Fitting a Minibinder to an Acidic Surface of a CdiI Protein

A lone methionine lies among aspartates and glutamates on one face of the target, a CdiI immunity protein domain-containing protein from Rhizobiaceae. An 80-residue minibinder was modelled against this face. Every structure and effect on binding described here came from computation rather than experiment.

Target sequence: MANNYYDGTGVLVLDAVTPIINALFEGYALDADYPGSGDAYIALVAESNSPDWDDIMQNLLDLAEAWSIPVSNREEPTIQSVLRDFVSFFGPSDQGRLAQLLHLIEHHTFDNEADLEELFLIATCFNDGHNLTAVKFEGCWHCDKPRLFEFGGNSIFISRRLNLSIDTSRPLEMFDNLHQALVDNDLPAAAALIVNETTRLLAGVADPEAQATLRKLVAERLLQSPSPAP

Starting binder: SSRLERLLEDPNPTFEEVREVFLEMIQEFIDRGLVRTKDYNRLLKKYGWFKKAHAKGATPKMLRNYLRWAAKVYYRVMNR

The two are predicted to dock like this:
């Protein structure tokens, strides 16, 4: 029998680790003092820590008590009801971010573990002075036995302007497909694969107008003759 | 497990019943050699919240919420 592990570390980029940041990111082994200079350490280590929604809910309930935030359902609270209580307390902020949070509350099951994208969204709606601007995180998955294609890694960058991740499993599939298209002398298929990857990068740009402009600029540069090395 | 299922549906649980079932879940993880898993750590953390809530005067029904949340972890492991 083999065990699979994911271990990762990263940082929250912010002005200060506040009670909201502590409540949301405790399950990621948050260290407010390391590495410093606007970065706060987070980690996800297999068999060590878990960013459990029920624990996040309890942290928020403790904070609601400390801040005298009215709790709508004390007898059987849910993460959804507690998040709504915090939405009421913080009031309107960025209407686009709030709409995304309300959509999350209504459609997410909140089973098990919170991911960084969800926590970033919630944190940016509940800004108690932290001014969280980005999450940068990288990790690896591995097997305790040398199983084929069970070793790899990923990188994640989340901000209000950019949400991108990559991992090592997808490039191999894309490379196989590109290689096969070249073997078949099917340049239209090869081009489609390359365009798909560019489109994935562009899709990470949050502002639709910026994304559309970037798409045009990239297309224009690709049609020009390659420039000499910069 | 049957005692857990009955207690989760009990309209009038007692503190002793909730605590006993919680400890039985924890002991089952110990008995099965699962004490080095993140799921065991999740279970223990919910028991910690249970104890804190009891110290603050939570009712047996409110304390059962922590048992309900812990049961989600328990069933995921025990039903694998």
């Amino acid at each position: 029998m083999a065990n699979n592990y994911y271990d990762g570390t990263g940082v929250l980029v912010l002005d200060a680790v506040t009670p909201i940041i502590n409540a949301l990111f405790e399950g990621y082994a948050l260290d407010a003092d390391y590495p410093g200079s606007g970065d706060a350490y987070i980690a996800l280590v297999a068999e060590s820590n878990s960013p459990d929604w029920d624990d996040i809910m309890q942290n928020l309930l403790d904070l609601a008590e400390a801040w005298s935030i009215p709790v709508s359902n004390r007898e059987e609270p849910t993460i959804q009801s507690v998040l709504r209580d915090f939405v009421s307390f913080f009031g309107p902020s960025d209407q686009g971010r709030l709409a995304q949070l309300l959509h999350l509350i209504e459609h997410h099951t909140f089973d098990n573990e919170a991911d960084l994208e969800e926590l970033f969204l919630i944190a940016t709606c509940f800004n108690d002075g932290h001014n969280l601007t980005a999450v940068k995180f990288e990790g690896c998955w591995h097997c305790d036995k040398p199983r084929l294609f069970e070793f790899g890694g990923n990188s994640i960058f989340i901000s209000r302007r950019l949400n991108l991740s990559i991992d090592t499993s997808r490039p191999l599939e894309m490379f196989d497909n590109l290689h096969q298209a070249l073997v078949d002398n099917d340049l239209p298929a090869a081009a489609a694969l390359i365009v798909n990857e560019t489109t994935r990068l562009l899709a990470g740009v949050a502002d639709p107008e910026a994304q559309a402009t970037l798409r045009k600029l990239v297309a224009e540069r690709l049609l020009q003759s390659p420039s000499p090395a910069p | 497990s049957s005692r857990l299922e009955r207690l989760l549906e009990d309209p009038n649980p007692t503190f002793e019943e909730v605590r006993e079932v919680f400890l039985e879940m924890i002991q089952e993880f110990i008995d099965r050699g699962l004490v080095r898993t993140k799921d065991y750590n999740r279970l223990l953390k919910k028991y910690g919240w249970f104890k804190k809530a009891h110290a603050k005067g939570a009712t047996p029904k409110m304390l059962r919420n922590y048992l309900r949340w812990a049961a989600k972890v328990y069933y995921r492991v025990m039903n694998r």

The starting binder used its third and fourth helices. Along helix 3, K38, R42, K45, K46, K52 and K56 formed salt bridges with target carboxylates. On helix 4, W69 rested against the target's methionine, M57, while M62 and N65 met the target loop at E75.

The first mutant, K38R, gave no predicted change in binding. The lysine had touched target E47 and paired with E113. Arginine kept these contacts and also reached A46, N49 and S50, but the wider footprint brought no advantage, and lysine was retained.

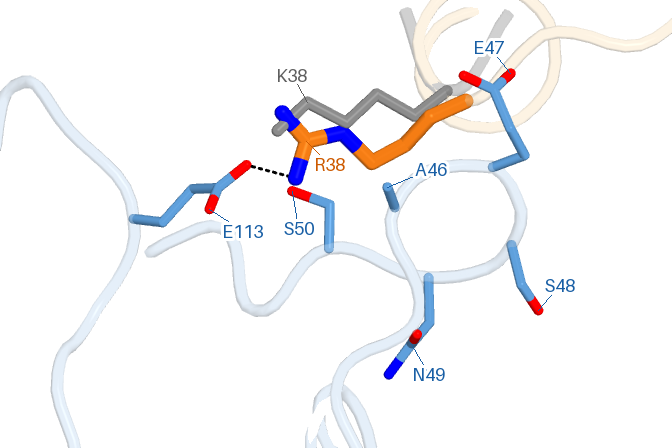
K38R beside target E47 and E113, with the old side chain gray, the new one orange and target residues blue. Here and below, any dashes link polar atoms that lie close in one sampled model; the text counts only contacts that most of the models share.

The N65L mutant was predicted to bind more avidly than the starting design. Asparagine had hydrogen-bonded to the backbone of target E75. Leucine instead lay against P77, and binder K61 gained contacts with target E75 and E76. The nonpolar proline ring plausibly suited an aliphatic partner. This mutant became the working design.

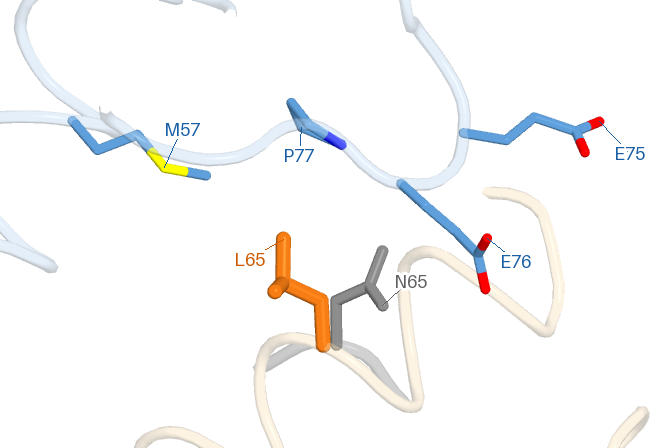
N65L beside target M57, E75, E76 and P77.

The binder was next changed by K46R, and predicted binding was severely impaired. On helix 3, the lysine had bridged target D52 and D55, whereas the mutant could not be placed reliably on the target. Since the charge was conserved, the contacts offered no explanation. The substitution was set aside.

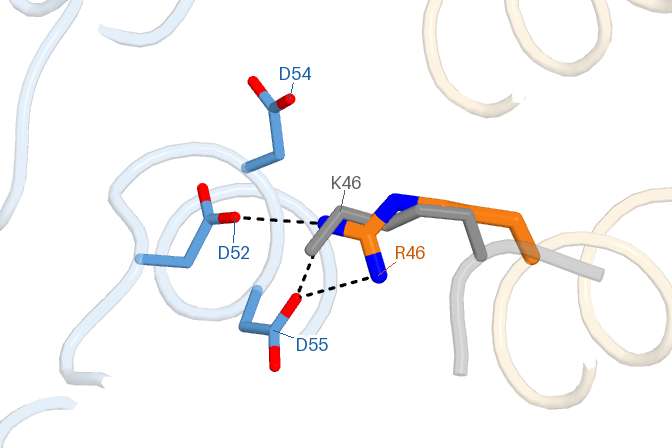
K46R near target D52, D54 and D55.

With W69R, the binder was expected to hold the target far more loosely. Tryptophan had hydrogen-bonded to target D54 and covered D54, M57 and Q58. Arginine formed a salt bridge with D54 and still touched M57, but lost Q58, and binder K72 lost its own bridge to D54. An added charge apparently could not replace the broad indole ring.

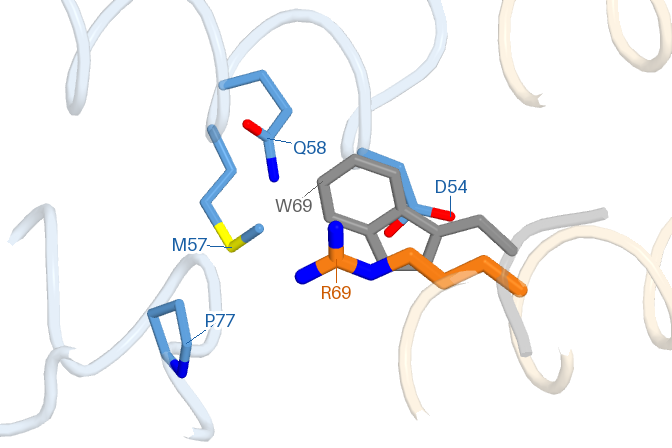
W69R beside target D54, M57 and Q58.

In the K56E mutant, the modelled association was weaker than in the working design. The helix 3 lysine had paired with target E65, while glutamate found no lasting partner. Reversing the charge probably turned an attraction into a repulsion, and K56 stayed.

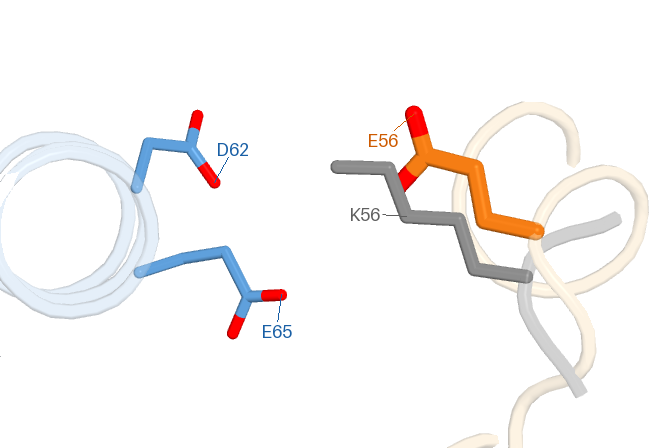
K56E near target D62 and E65.

R42Q gave a much worse predicted binder. Arginine's salt bridge with target D52 gave way to a hydrogen bond from glutamine to D55, and binder W49 lost its hydrogen bond to that same aspartate. A neutral amide seemed a poor substitute for a cation in so acidic a patch.

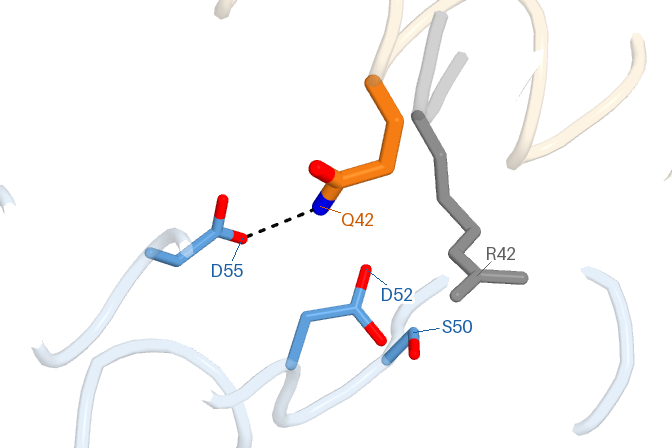
R42Q beside target S50, D52 and D55.

The R42Q+R64D mutant was predicted to bind far less avidly than the working design. R42 had paired with target D52, while R64 on helix 4 had no persistent partner, and the mutant yielded no dependable bound arrangement. Because R42Q was already damaging alone, the part played by R64D remained unclear. Neither was kept.

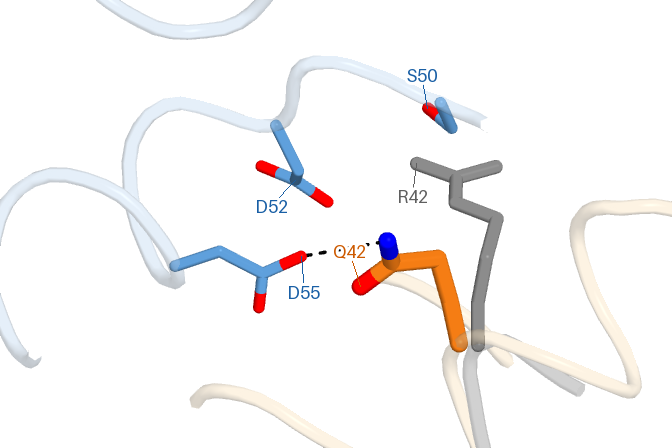
R42Q, from the double mutant, near target S50, D52 and D55.

When the binder was changed by L65F, a large loss of computed binding followed. Phenylalanine kept leucine's contact with target P77 and added E76, yet distant contacts shifted: binder K38 left target E47, and binder K45 lost its bridge to target E26. The bulkier ring may have displaced the binder as a whole, and leucine was retained.

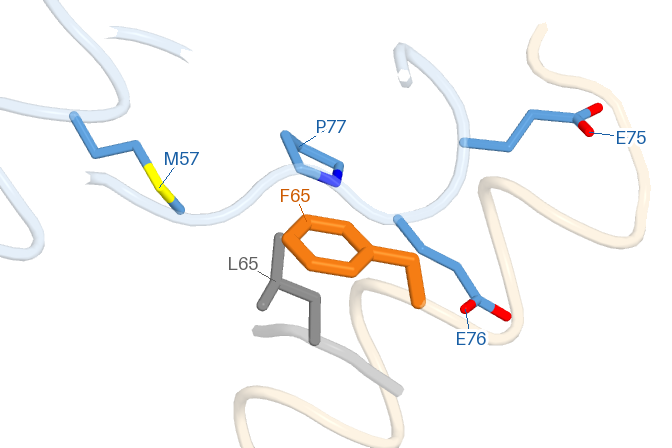
L65F beside target E75, E76 and P77.

With R76K, the binder was expected to hold the target about as well as the working design. This helix 4 arginine had only grazed target D111 and N112, and lysine made no sustained contact. The position appeared peripheral, and the substitution was not adopted.

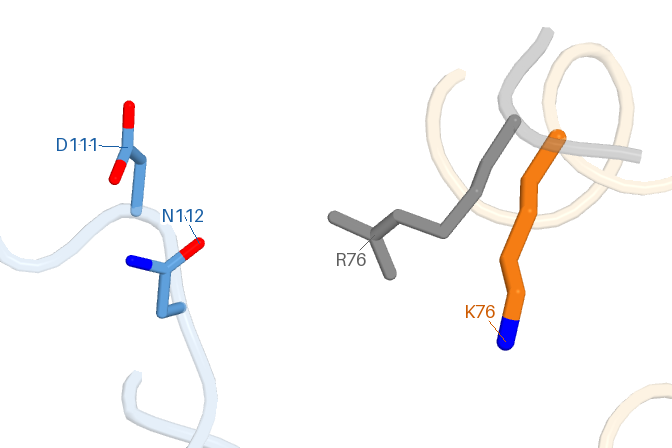
R76K near target D111 and N112.

In the R36A mutant, predicted binding was much weaker than in the working design. This loop arginine had merely brushed target E47, and alanine had no stable contact. Elsewhere, hydrogen bonds disappeared between binder K38 and target E47 and between binder W49 and target D55. The arginine's own contact did not explain so large a loss, although its charge may have attracted the target from a distance.

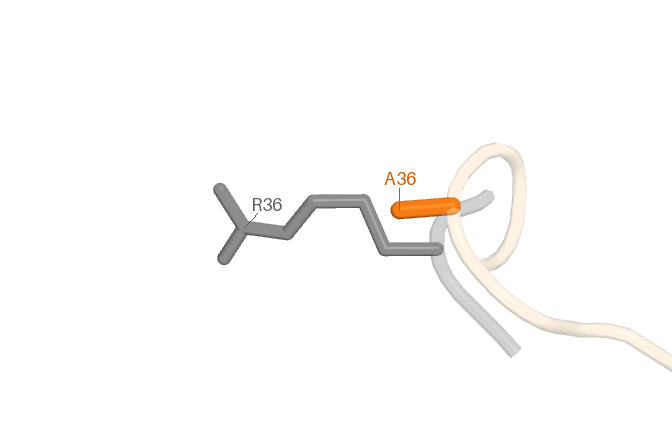
R36A, with no target residue close enough to be drawn.

R36Q also gave a worse predicted binder. Glutamine did not engage the target, the backbone hydrogen bond between binder K38 and target E47 was again lost, and binder K61 no longer lay against target E75. A longer polar side chain perhaps replaced more of arginine's role than alanine had, but neither supplied its charge. R36 stayed.

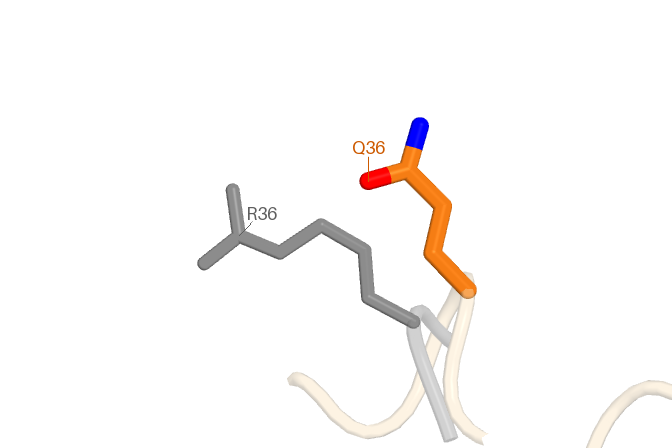
R36Q, with no target residue near enough to appear.

The K46R+K52R mutant was predicted to bind more avidly than the working design, and replaced it. R46 preserved the bridges to target D52 and D55. Farther along helix 3, K52 had no longer held a partner in the working design, whereas R52 paired with target D62. Binder K38 also shifted from target E113 toward A46 and S48. Since K46R alone had fared badly, the bridge from R52 may have steadied an arrangement that accommodated R46, although K52R was not tested alone.

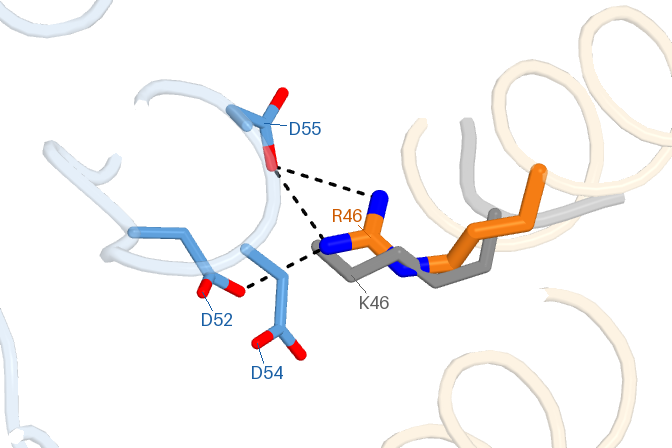
K46R, from the double mutant, beside target D52, D54 and D55.

The binder was then changed by K38V, which sharply impaired modelled binding. Lysine had stretched along target E47, S48 and N49 and hydrogen-bonded to the backbone of A46. With valine, no trustworthy complex emerged. Given the earlier tolerance of arginine, this position probably needed a long, positively charged side chain.

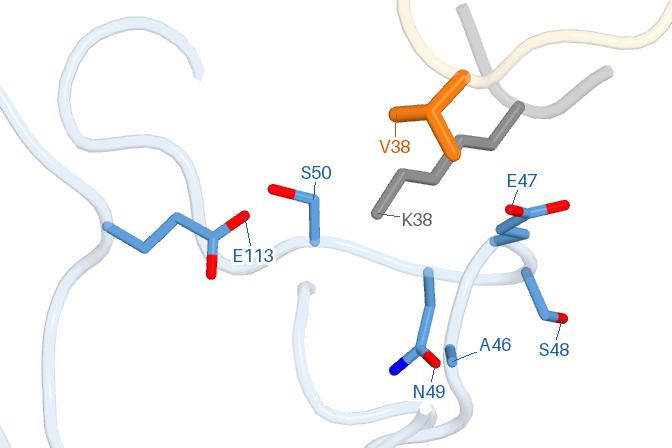
K38V near the target loop from A46 to S50, and E113.

With R46M, the binder was expected to hold the target much more loosely. Arginine had bridged target D52 and D55, and the mutant's placement was uncertain. Methionine is long and flexible but uncharged, so it presumably could not satisfy these carboxylates.

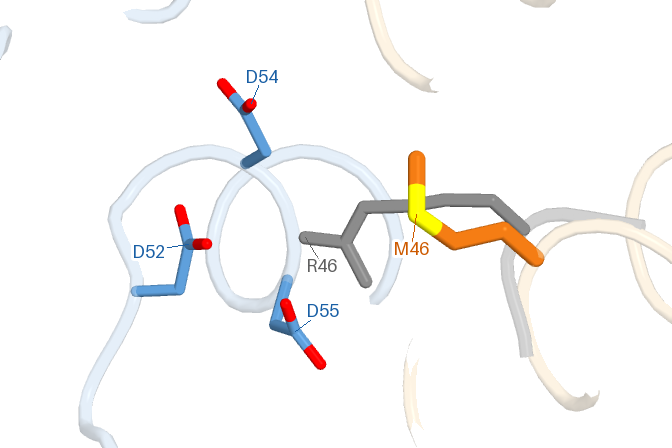
R46M laid onto the earlier design's pose, near target D52, D54 and D55.

In the R46N+W69K mutant, the computed association was far weaker than in the working design. The substitutions removed both the cation facing target D52 and D55 and the ring covering D54, M57 and Q58, and no reliable binding mode was found. Either loss could have been responsible, and both substitutions were discarded.

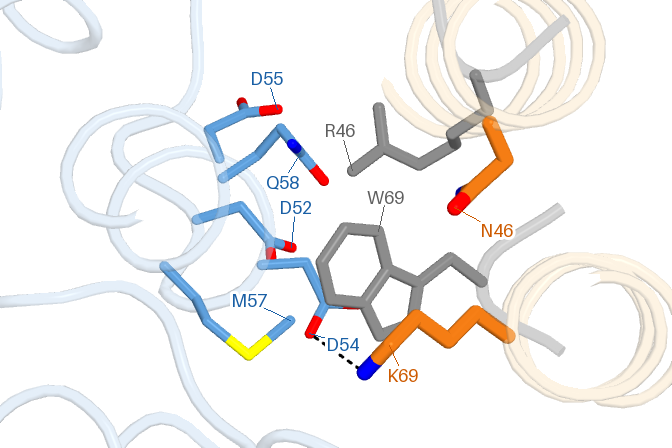
R46N+W69K near target D52, D54, D55, M57 and Q58.

M62L gave a better predicted binder and was kept. Methionine on helix 4 had leaned on target E75. Leucine contacted P77 instead, and its backbone hydrogen-bonded to that of E75, although binder K61 lost a bridge to target E76. The shorter, branched side chain may have let the main chains approach more closely.

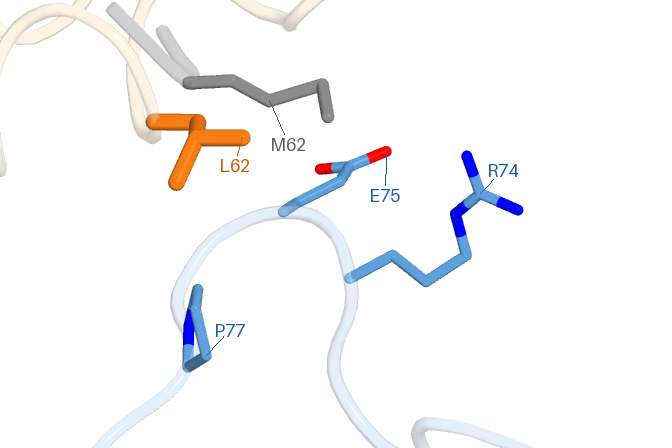
M62L beside target R74, E75 and P77.

The best design overall carried K46R+K52R+M62L+N65L. Its interface was modelled with confidence, and its predicted binding was far better than that of the starting design.

Final binder: SSRLERLLEDPNPTFEEVREVFLEMIQEFIDRGLVRTKDYNRLLKRYGWFKRAHAKGATPKLLRLYLRWAAKVYYRVMNR

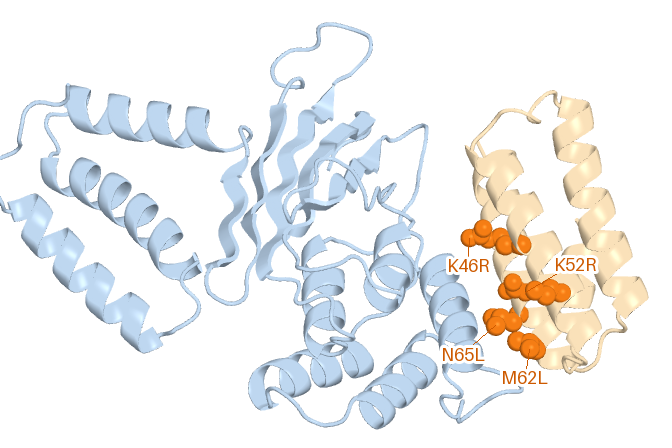
The final complex, with the target pale blue, the binder pale orange and side chains that differ from the start as orange spheres.

Against this target, the predictions favored long cations along binder helix 3: R42 and R46 at target D52 and D55, K45 at E26 and D55, R52 at D62, and K56 at E65. Arginine at binder position 46 was favored only alongside R52. Position 38 accepted lysine or arginine, and loop position 36 preferred arginine despite its slight contact.

The predictions also favored leucines at binder positions 62 and 65 against target P77, and tryptophan at 69 over target D54, M57 and Q58. Binder W49 and Y66 also met Q58, but were never varied. The changes to avoid were neutralizing or reversing the cations facing the target, exchanging W69 for a basic residue, and enlarging L65 to phenylalanine.